# Pairing a minibinder with a β-strand of the resolvase RusA

The starting design is a 67-residue minibinder that lays its first β-strand alongside a strand of its target and rests its second helix on the adjoining sheet. The target is the crossover junction endodeoxyribonuclease RusA from an uncultured Caudovirales phage.

Target sequence: MIATLQLPLTPSMNTYWRNFRGRTVLSQAGRDYKLAVQEYVTINNIPSFGSSRLHAIITVFPRDKRKIDLDNRLKGLFDALQDAGVYDDDSQFDLIQIARGKIKPGGGCTIVINELSE

Starting design: QVEIMFLVKKKNSERVVKEISKNLDVGIEVELNPDTAYIILVYDADDEEALEKYQQEAFRIVLKALQ

Structure prediction before any mutation:
Amino acid sequence: MIATLQLPLTPSMNTYWRNFRGRTVLSQAGRDYKLAVQEYVTINNIPSFGSSRLHAIITVFPRDKRKIDLDNRLKGLFDALQDAGVYDDDSQFDLIQIARGKIKPGGGCTIVINELSE
Amino acid sequence: QVEIMFLVKKKNSERVVKEISKNLDVGIEVELNPDTAYIILVYDADDEEALEKYQQEAFRIVLKALQ
Repeated sequence: MIATLQLPLTPSMNTYWRNFRGRTVLSQAGRDYKLAVQEYVTINNIPSFGSSRLHAIITVFPRDKRKIDLDNRLKGLFDALQDAGVYDDDSQFDLIQIARGKIKPGGGCTIVINELSE
Repeated sequence: QVEIMFLVKKKNSERVVKEISKNLDVGIEVELNPDTAYIILVYDADDEEALEKYQQEAFRIVLKALQ
């Protein structure tokens, strides 16, 4: 089974979470991103992989030439997809590939999730 | 410059690096964490339009190393 998702650019970890009275909490940007992912999954009928072993191929499209930290973008993406029910736990990924794509107005993120098979 | 990063289980990192080195002429940077490793392939080419080709090629090689 395979799913291809075209999602908004994930907020950075520094923006996705914020400190409130010494506690780390989900920011408004983090809440908005999770809602967008949930809506995408619902509208596009993205299947659930359950507890299967998974591979992911991720392309991050920056909005400009500023440097972005690719690994810093993964945690928010995987958190949102898990909450949307695409898979049970991000520990299911045996292989994750990430690459930087071309600059795109507004930025973006493509993820291809593939069920591990022989 | 084109960069492709793989996140794998730490126990597989040496096997993955060896297979990459054997099959590709690219720079390899490794960051080890407690349970995982980031393996970064750095291509000399500035041809970002060939990114999909590089991704497919690298994915095939890394997947072979994990089997």

In the binder's first strand, M5 and L7 form backbone hydrogen bonds with target I98 and I96, respectively. Binder I4 and F6 lie against target Q97, with F6 also covering target L95, and binder K9 forms a salt bridge with target D94. From the second helix, binder F59, V62 and L66 converge on target L95, while L51 and Q55 of the same helix meet target A99. On the binder's third strand, Y38 leans against target D71.

Every structure and effect on binding here is a computed judgment of the interface, not a measurement. Each round mutates the best binder so far, called the incumbent.

## The helix across the target's sheet

Round 1 changes A to N at position 58. Modeling suggests that the binder retains about the same affinity, and the incumbent stays. Alanine and asparagine both only graze target Q97, so the added amide finds no clear partner. Binder Q55 shifts its packing and binder F59 loses some, with little net effect.

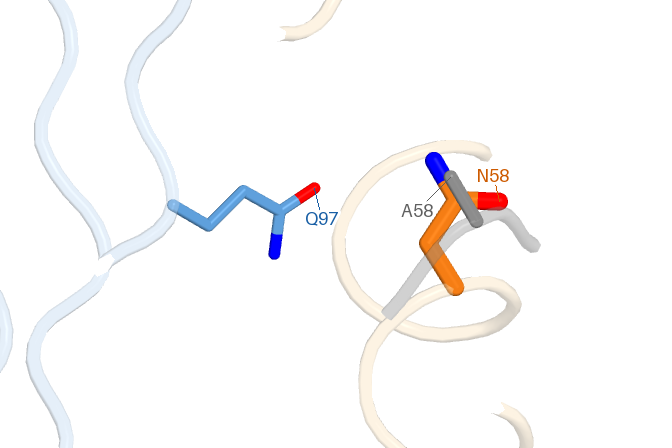
A to N at position 58 beside target Q97, with the old side chain gray, the new one orange and target residues blue. In every panel, a dashed line is a polar contact in that particular model; the text follows the consensus of the predictions, so the two can differ.

When round 2 introduces F to Y at position 6 and L to F at position 63, the predicted complex is weaker. In the incumbent, F6 covers target L95 and Q97, and L63 touches target H55. The variant cannot be placed reliably on the target, and the cost could come from the added hydroxyl, the bulkier helix residue or both.

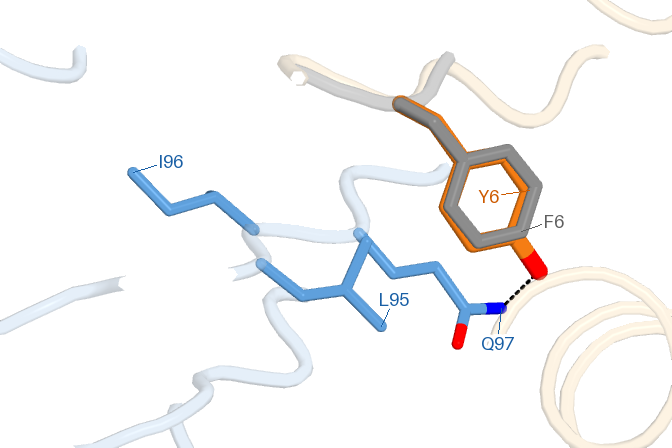
F to Y at position 6, with target L95, I96 and Q97.

Once L to A at position 66 is in the sequence, in round 3, the expected affinity is lower. The leucine rests against target L95, and no dependable arrangement emerges for the variant. A methyl group is probably too short to maintain this hydrophobic contact.

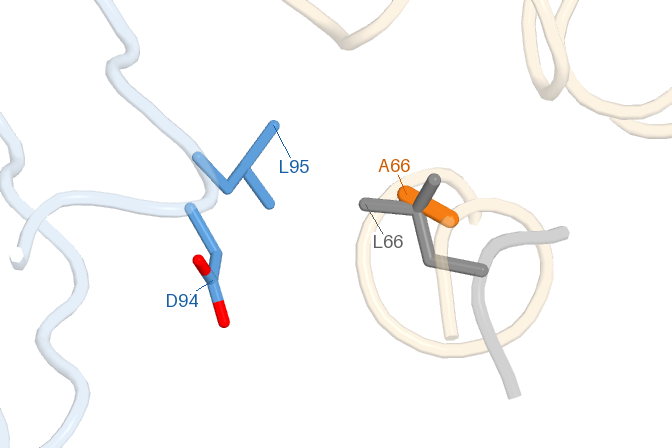
L to A at position 66, near target D94 and L95.

Round 4 changes Q to I at position 55, and modeling suggests a large loss of affinity. The glutamine hydrogen-bonds to target T59, makes a backbone hydrogen bond to target Q97, and lies against target Q97 and A99. The variant's position is uncertain. Isoleucine lacks the amide, and its β-branched shape may fit poorly in a helix this close to the target.

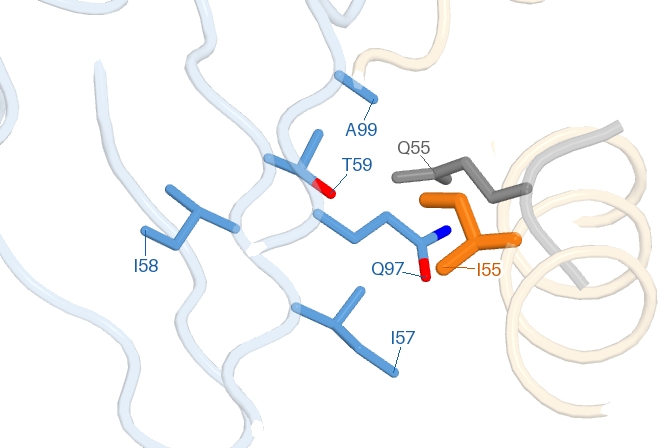
Q to I at position 55, among target I57, I58, T59, Q97 and A99.

When L to K at position 51 is introduced in round 5, the predicted complex is tighter, and the variant becomes the incumbent. Leucine sits on target A99, whereas lysine only brushes target R100 and G101. Elsewhere, binder K9 gains a hydrogen bond to the backbone of target S91, and binder Q55 loses its hydrogen bonds and its packing against target Q97. A flexible polar residue may suit this edge of the site, though such mixed changes do not clearly explain the gain.

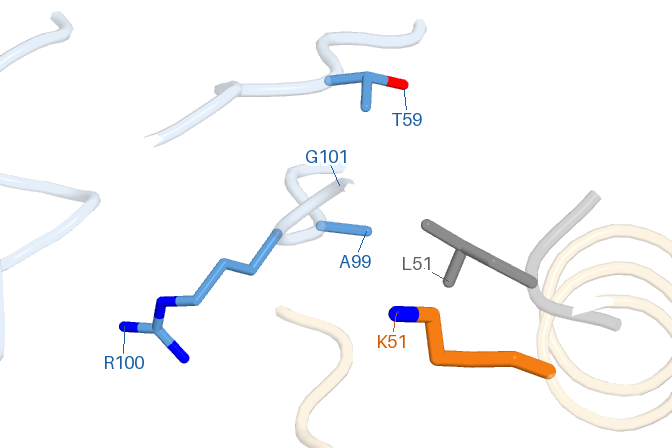
L to K at position 51, with target T59, A99, R100 and G101.

Round 6 combines E to Q at position 48 with K to T at position 51. Once both are in the sequence, the expected affinity is much lower. Incumbent E48 lies against target K102, and K51 skims target R100 and G101, but the variant has no trustworthy placement. Removing a negative charge near a target lysine could hurt, as could putting a short, branched threonine in the helix. The round does not separate the two.

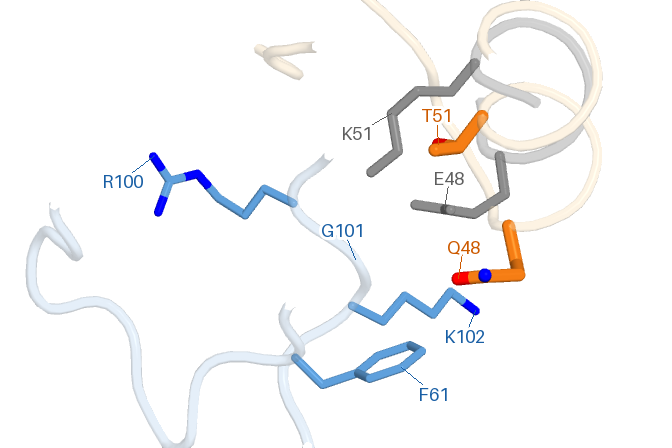
E to Q at position 48 and K to T at position 51, with target F61, R100, G101 and K102.

## The paired strand and its side chains

In round 7, modeling suggests that, upon mutation of F to I at position 6, the binder loses a great deal of affinity. The phenyl ring spans target L95 and Q97, and the isoleucine variant settles into no clear binding position. Since both residues are hydrophobic, the ring's broad, flat shape is probably what matters.

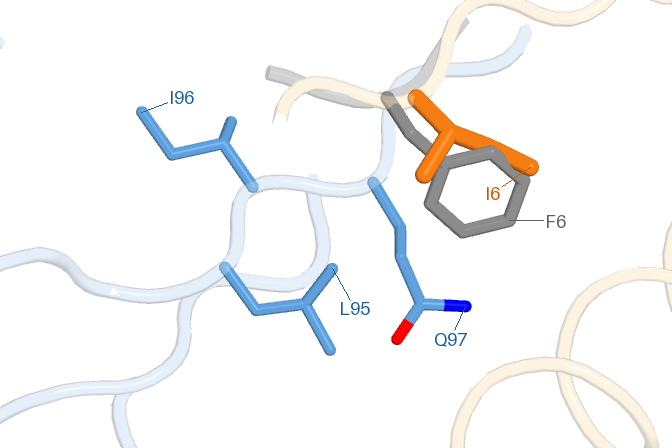
F to I at position 6, facing target L95, I96 and Q97.

When round 8 introduces F to Y at position 6 and E to R at position 48, the modeled complex is weaker. Tyrosine keeps the ring's contacts with target L95 and Q97 and adds a hydrogen bond to the latter. Arginine gives up the glutamate's contact with target K102, perhaps through charge repulsion, and binder K9 loses its bond to target S91. Tyrosine has now appeared in two unfavorable pairs, but its own effect remains unknown.

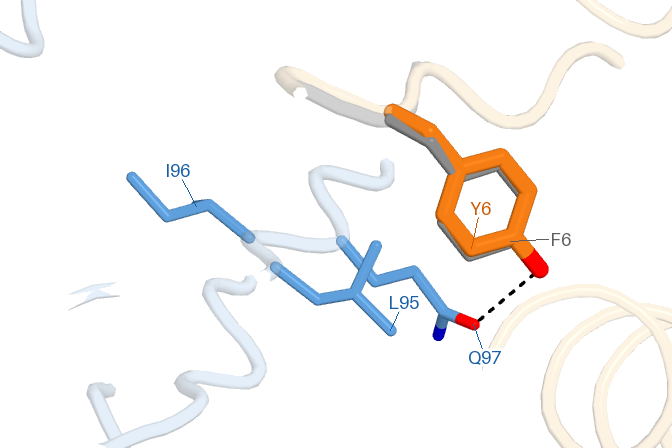
F to Y at position 6, alongside target L95, I96 and Q97.

Once K to R at position 9 is in the sequence, in round 9, the predicted affinity is far lower. The lysine donates a hydrogen bond to the backbone of target S91, while the arginine's contacts cannot be assigned with confidence. The positive charge is preserved, which suggests that this site distinguishes a compact ammonium group from a wider guanidinium.

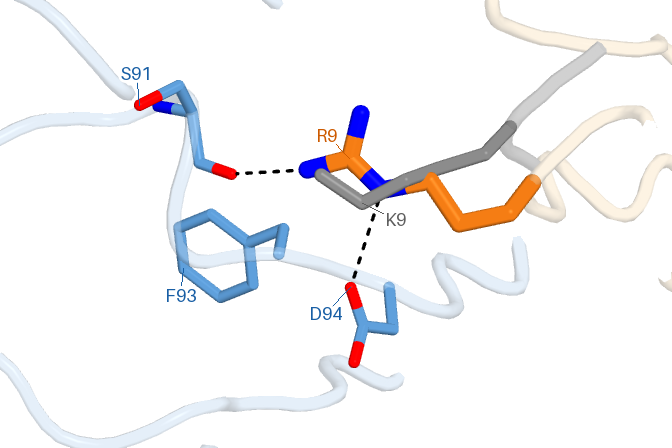
K to R at position 9, near target S91, F93 and D94.

Round 10 pairs F to L at position 6 with Y to F at position 38, and modeling suggests a steep fall in affinity. Leucine still touches target L95 and Q97, and phenylalanine still meets target D71. Binder K9 trades its bond to target S91 for a salt bridge with target D94, and binder L66 leaves target L95. Keeping the same partners at the mutated positions is apparently not enough, although neither mutation can be blamed alone.

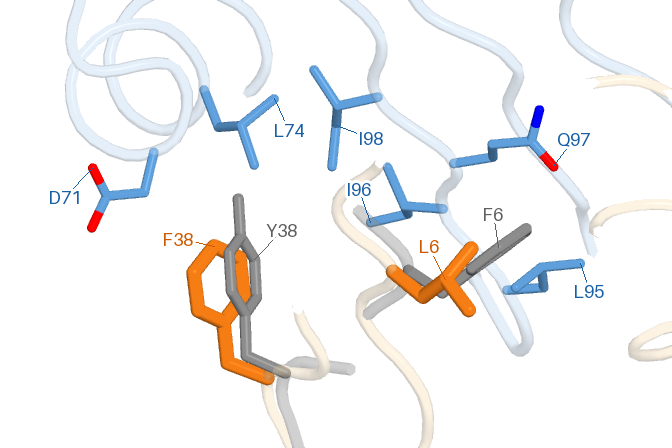
F to L at position 6 and Y to F at position 38, with target D71, L74 and L95 through I98.

When M to V at position 5 is introduced in round 11, the computed complex is weaker. Valine preserves both the backbone hydrogen bond and the packing with target I98, but loses methionine's contact with target L70. It suits a β-strand, yet seems too short to reach the target's neighboring helix.

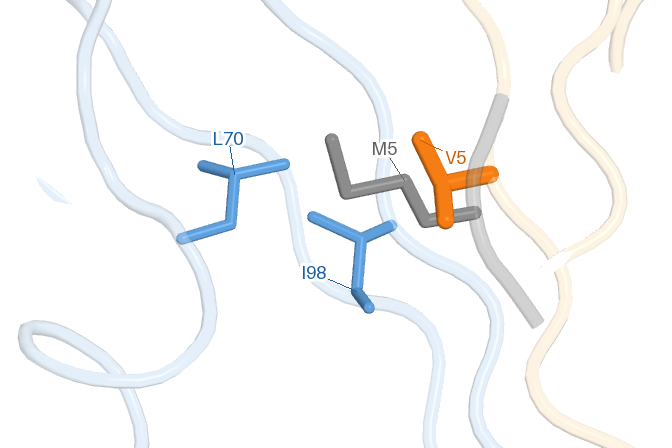
M to V at position 5, with target L70 and I98.

## The hydrophobic patches and their borders

Once round 12 puts F to A at position 59 in the sequence, the expected affinity is lower. The ring spreads over target H55, I57, L95 and Q97, whereas alanine scarcely reaches Q97. Binder K9 also switches from target S91 to target D94. The likeliest cost is the surface left uncovered on the target's sheet.

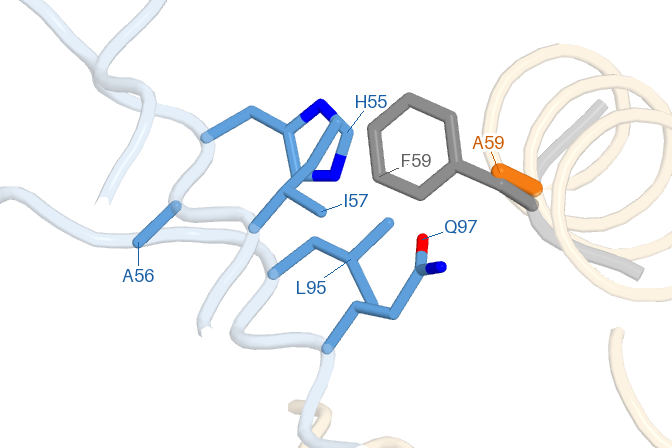
F to A at position 59, over target H55, A56, I57, L95 and Q97.

Round 13 changes V to R at position 62 and L to M at position 63. Modeling suggests that the binder loses much of its affinity. In the incumbent, both residues touch target L95, and L63 also meets target H55. The variant yields no reliable complex. A long, charged arginine plausibly disrupts this nonpolar cluster, but the methionine may contribute too.

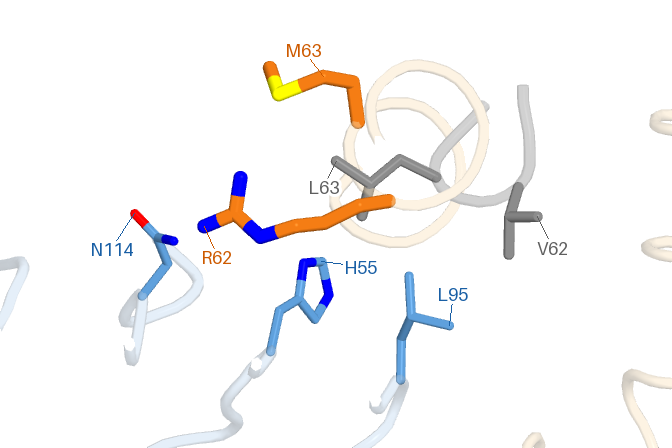
V to R at position 62 and L to M at position 63, laid onto the incumbent's pose, with target H55, L95 and N114.

When K to N at position 9 is introduced in round 14, the predicted complex is far weaker. Its geometry is unresolved, but asparagine is short and neutral and probably cannot reproduce lysine's bond to the backbone of target S91. Together with the arginine result, this points to a need for lysine's combination of reach and a small charged tip.

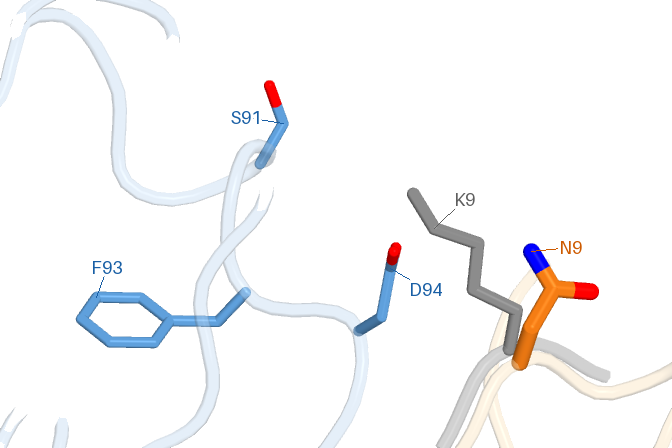
K to N at position 9, beside target S91, F93 and D94.

Once M to I at position 5 is in the sequence, in round 15, the predicted affinity is higher, and the mutation joins K51 in the incumbent. Isoleucine keeps the backbone bond to target I98 and touches both target L70 and I98, while binder K9 gains a salt bridge with target D94. It may offer valine's preference for a strand together with the extra carbon needed to reach the target's helix.

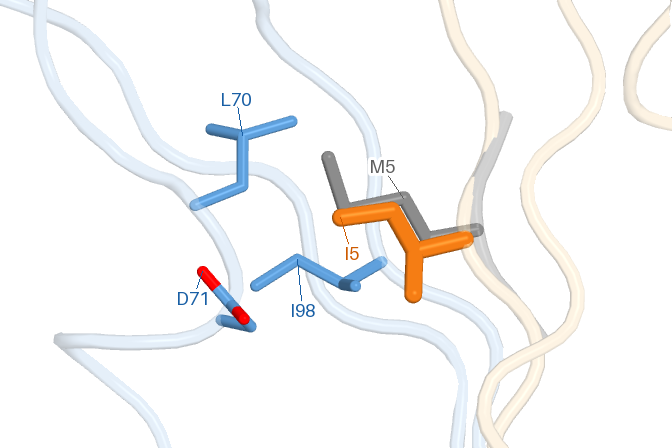
M to I at position 5, with target L70, D71 and I98.

In round 16, modeling suggests that, upon mutation of L to Y at position 66, affinity drops sharply. Leucine contacts target L95, and the tyrosine variant cannot be positioned with any certainty. With alanine also disfavored, this site appears to prefer a medium-sized aliphatic group to either a stub or a large ring.

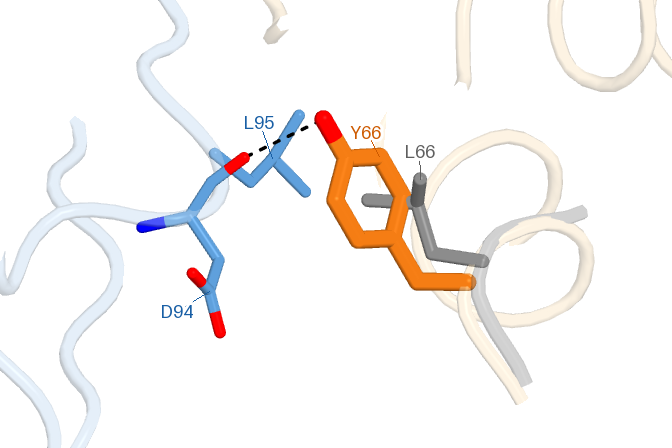
L to Y at position 66, next to target D94 and L95.

When round 17 introduces I to V at position 4 and L to I at position 66, the modeled complex is tighter, and both mutations are carried forward. Valine maintains the contact with target Q97. Isoleucine stays on target L95 and also touches target D94, whose salt bridge with binder K9 disappears. The wider contact at position 66 may help, but the gain belongs to the pair.

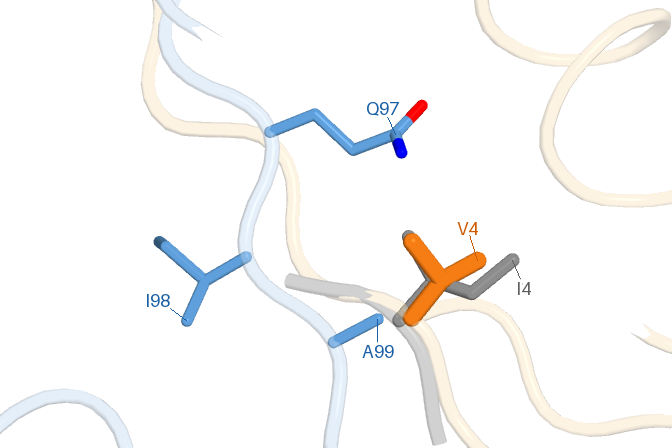
I to V at position 4, with target Q97, I98 and A99.

## Polar side chains at the rim

Once Q to L at position 55 is in the sequence, in round 18, the expected affinity is essentially unchanged, so the incumbent keeps glutamine. By now that glutamine makes only glancing contact with target Q97 and A99. Leucine settles against target A99, as does binder V4, without evident benefit. It may be better tolerated than isoleucine because it suits a helix, though the two are tested in different incumbents.

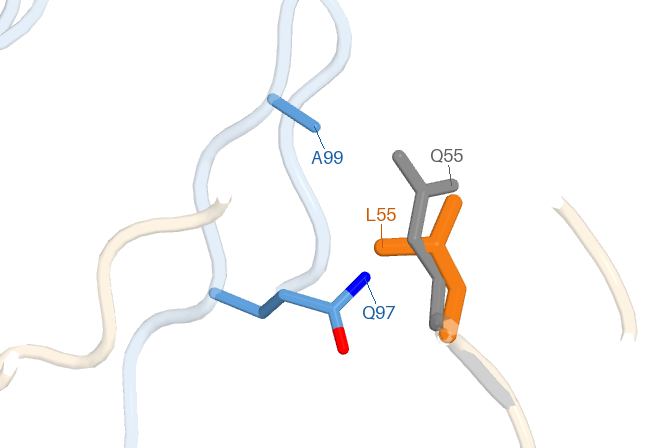
Q to L at position 55, near target Q97 and A99.

Round 19 changes Y to K at position 38. Modeling suggests that the binder gains affinity, and this variant becomes the incumbent. Where tyrosine simply rests against target D71, lysine forms a salt bridge with it. Giving the carboxylate an oppositely charged partner is the likely source of the gain.

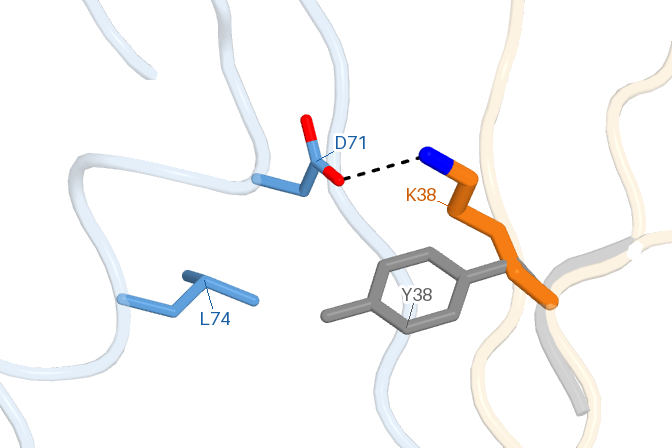
Y to K at position 38, with target D71 and L74.

## The interface as a whole

The best design comes from round 19 and is predicted to bind far better than the start. It carries I to V at position 4, M to I at position 5, Y to K at position 38, L to K at position 51 and L to I at position 66.

Final design: QVEVIFLVKKKNSERVVKEISKNLDVGIEVELNPDTAKIILVYDADDEEAKEKYQQEAFRIVLKAIQ

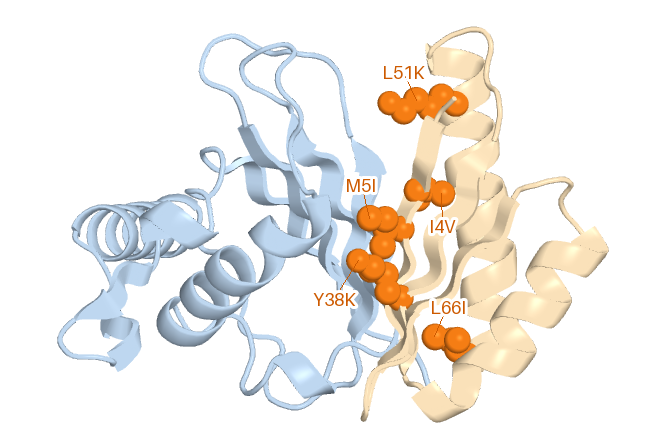
The final complex, with the target pale blue, the binder pale orange and the side chains that differ from the start shown as orange spheres.

The predictions favor a binder strand that pairs with target I98 and I96 through the backbone at positions 5 and 7. Isoleucine is the preferred residue of those tried at position 5, although its contact with target L70 is not evident in the final complex. Around target L95, they favor a nonpolar cluster: phenylalanines at binder positions 6 and 59, which also cover target Q97, and medium-sized aliphatic residues at 62, 63 and 66.

At the margins, the predictions favor specific polar partners. Binder K38 pairs with target D71 and binder E3 with target R100. Binder K9 and K51 bond to the backbones of target S91 and R100, respectively, and binder E48 lies against target K102.

The single mutations they disfavor are valine at binder position 5, isoleucine at 6 or 55, arginine or asparagine at 9, alanine at 59, and alanine or tyrosine at 66. Tyrosine or leucine at 6, loss of the acid at 48 and arginine at 62 also look unfavorable, though only as members of paired mutations.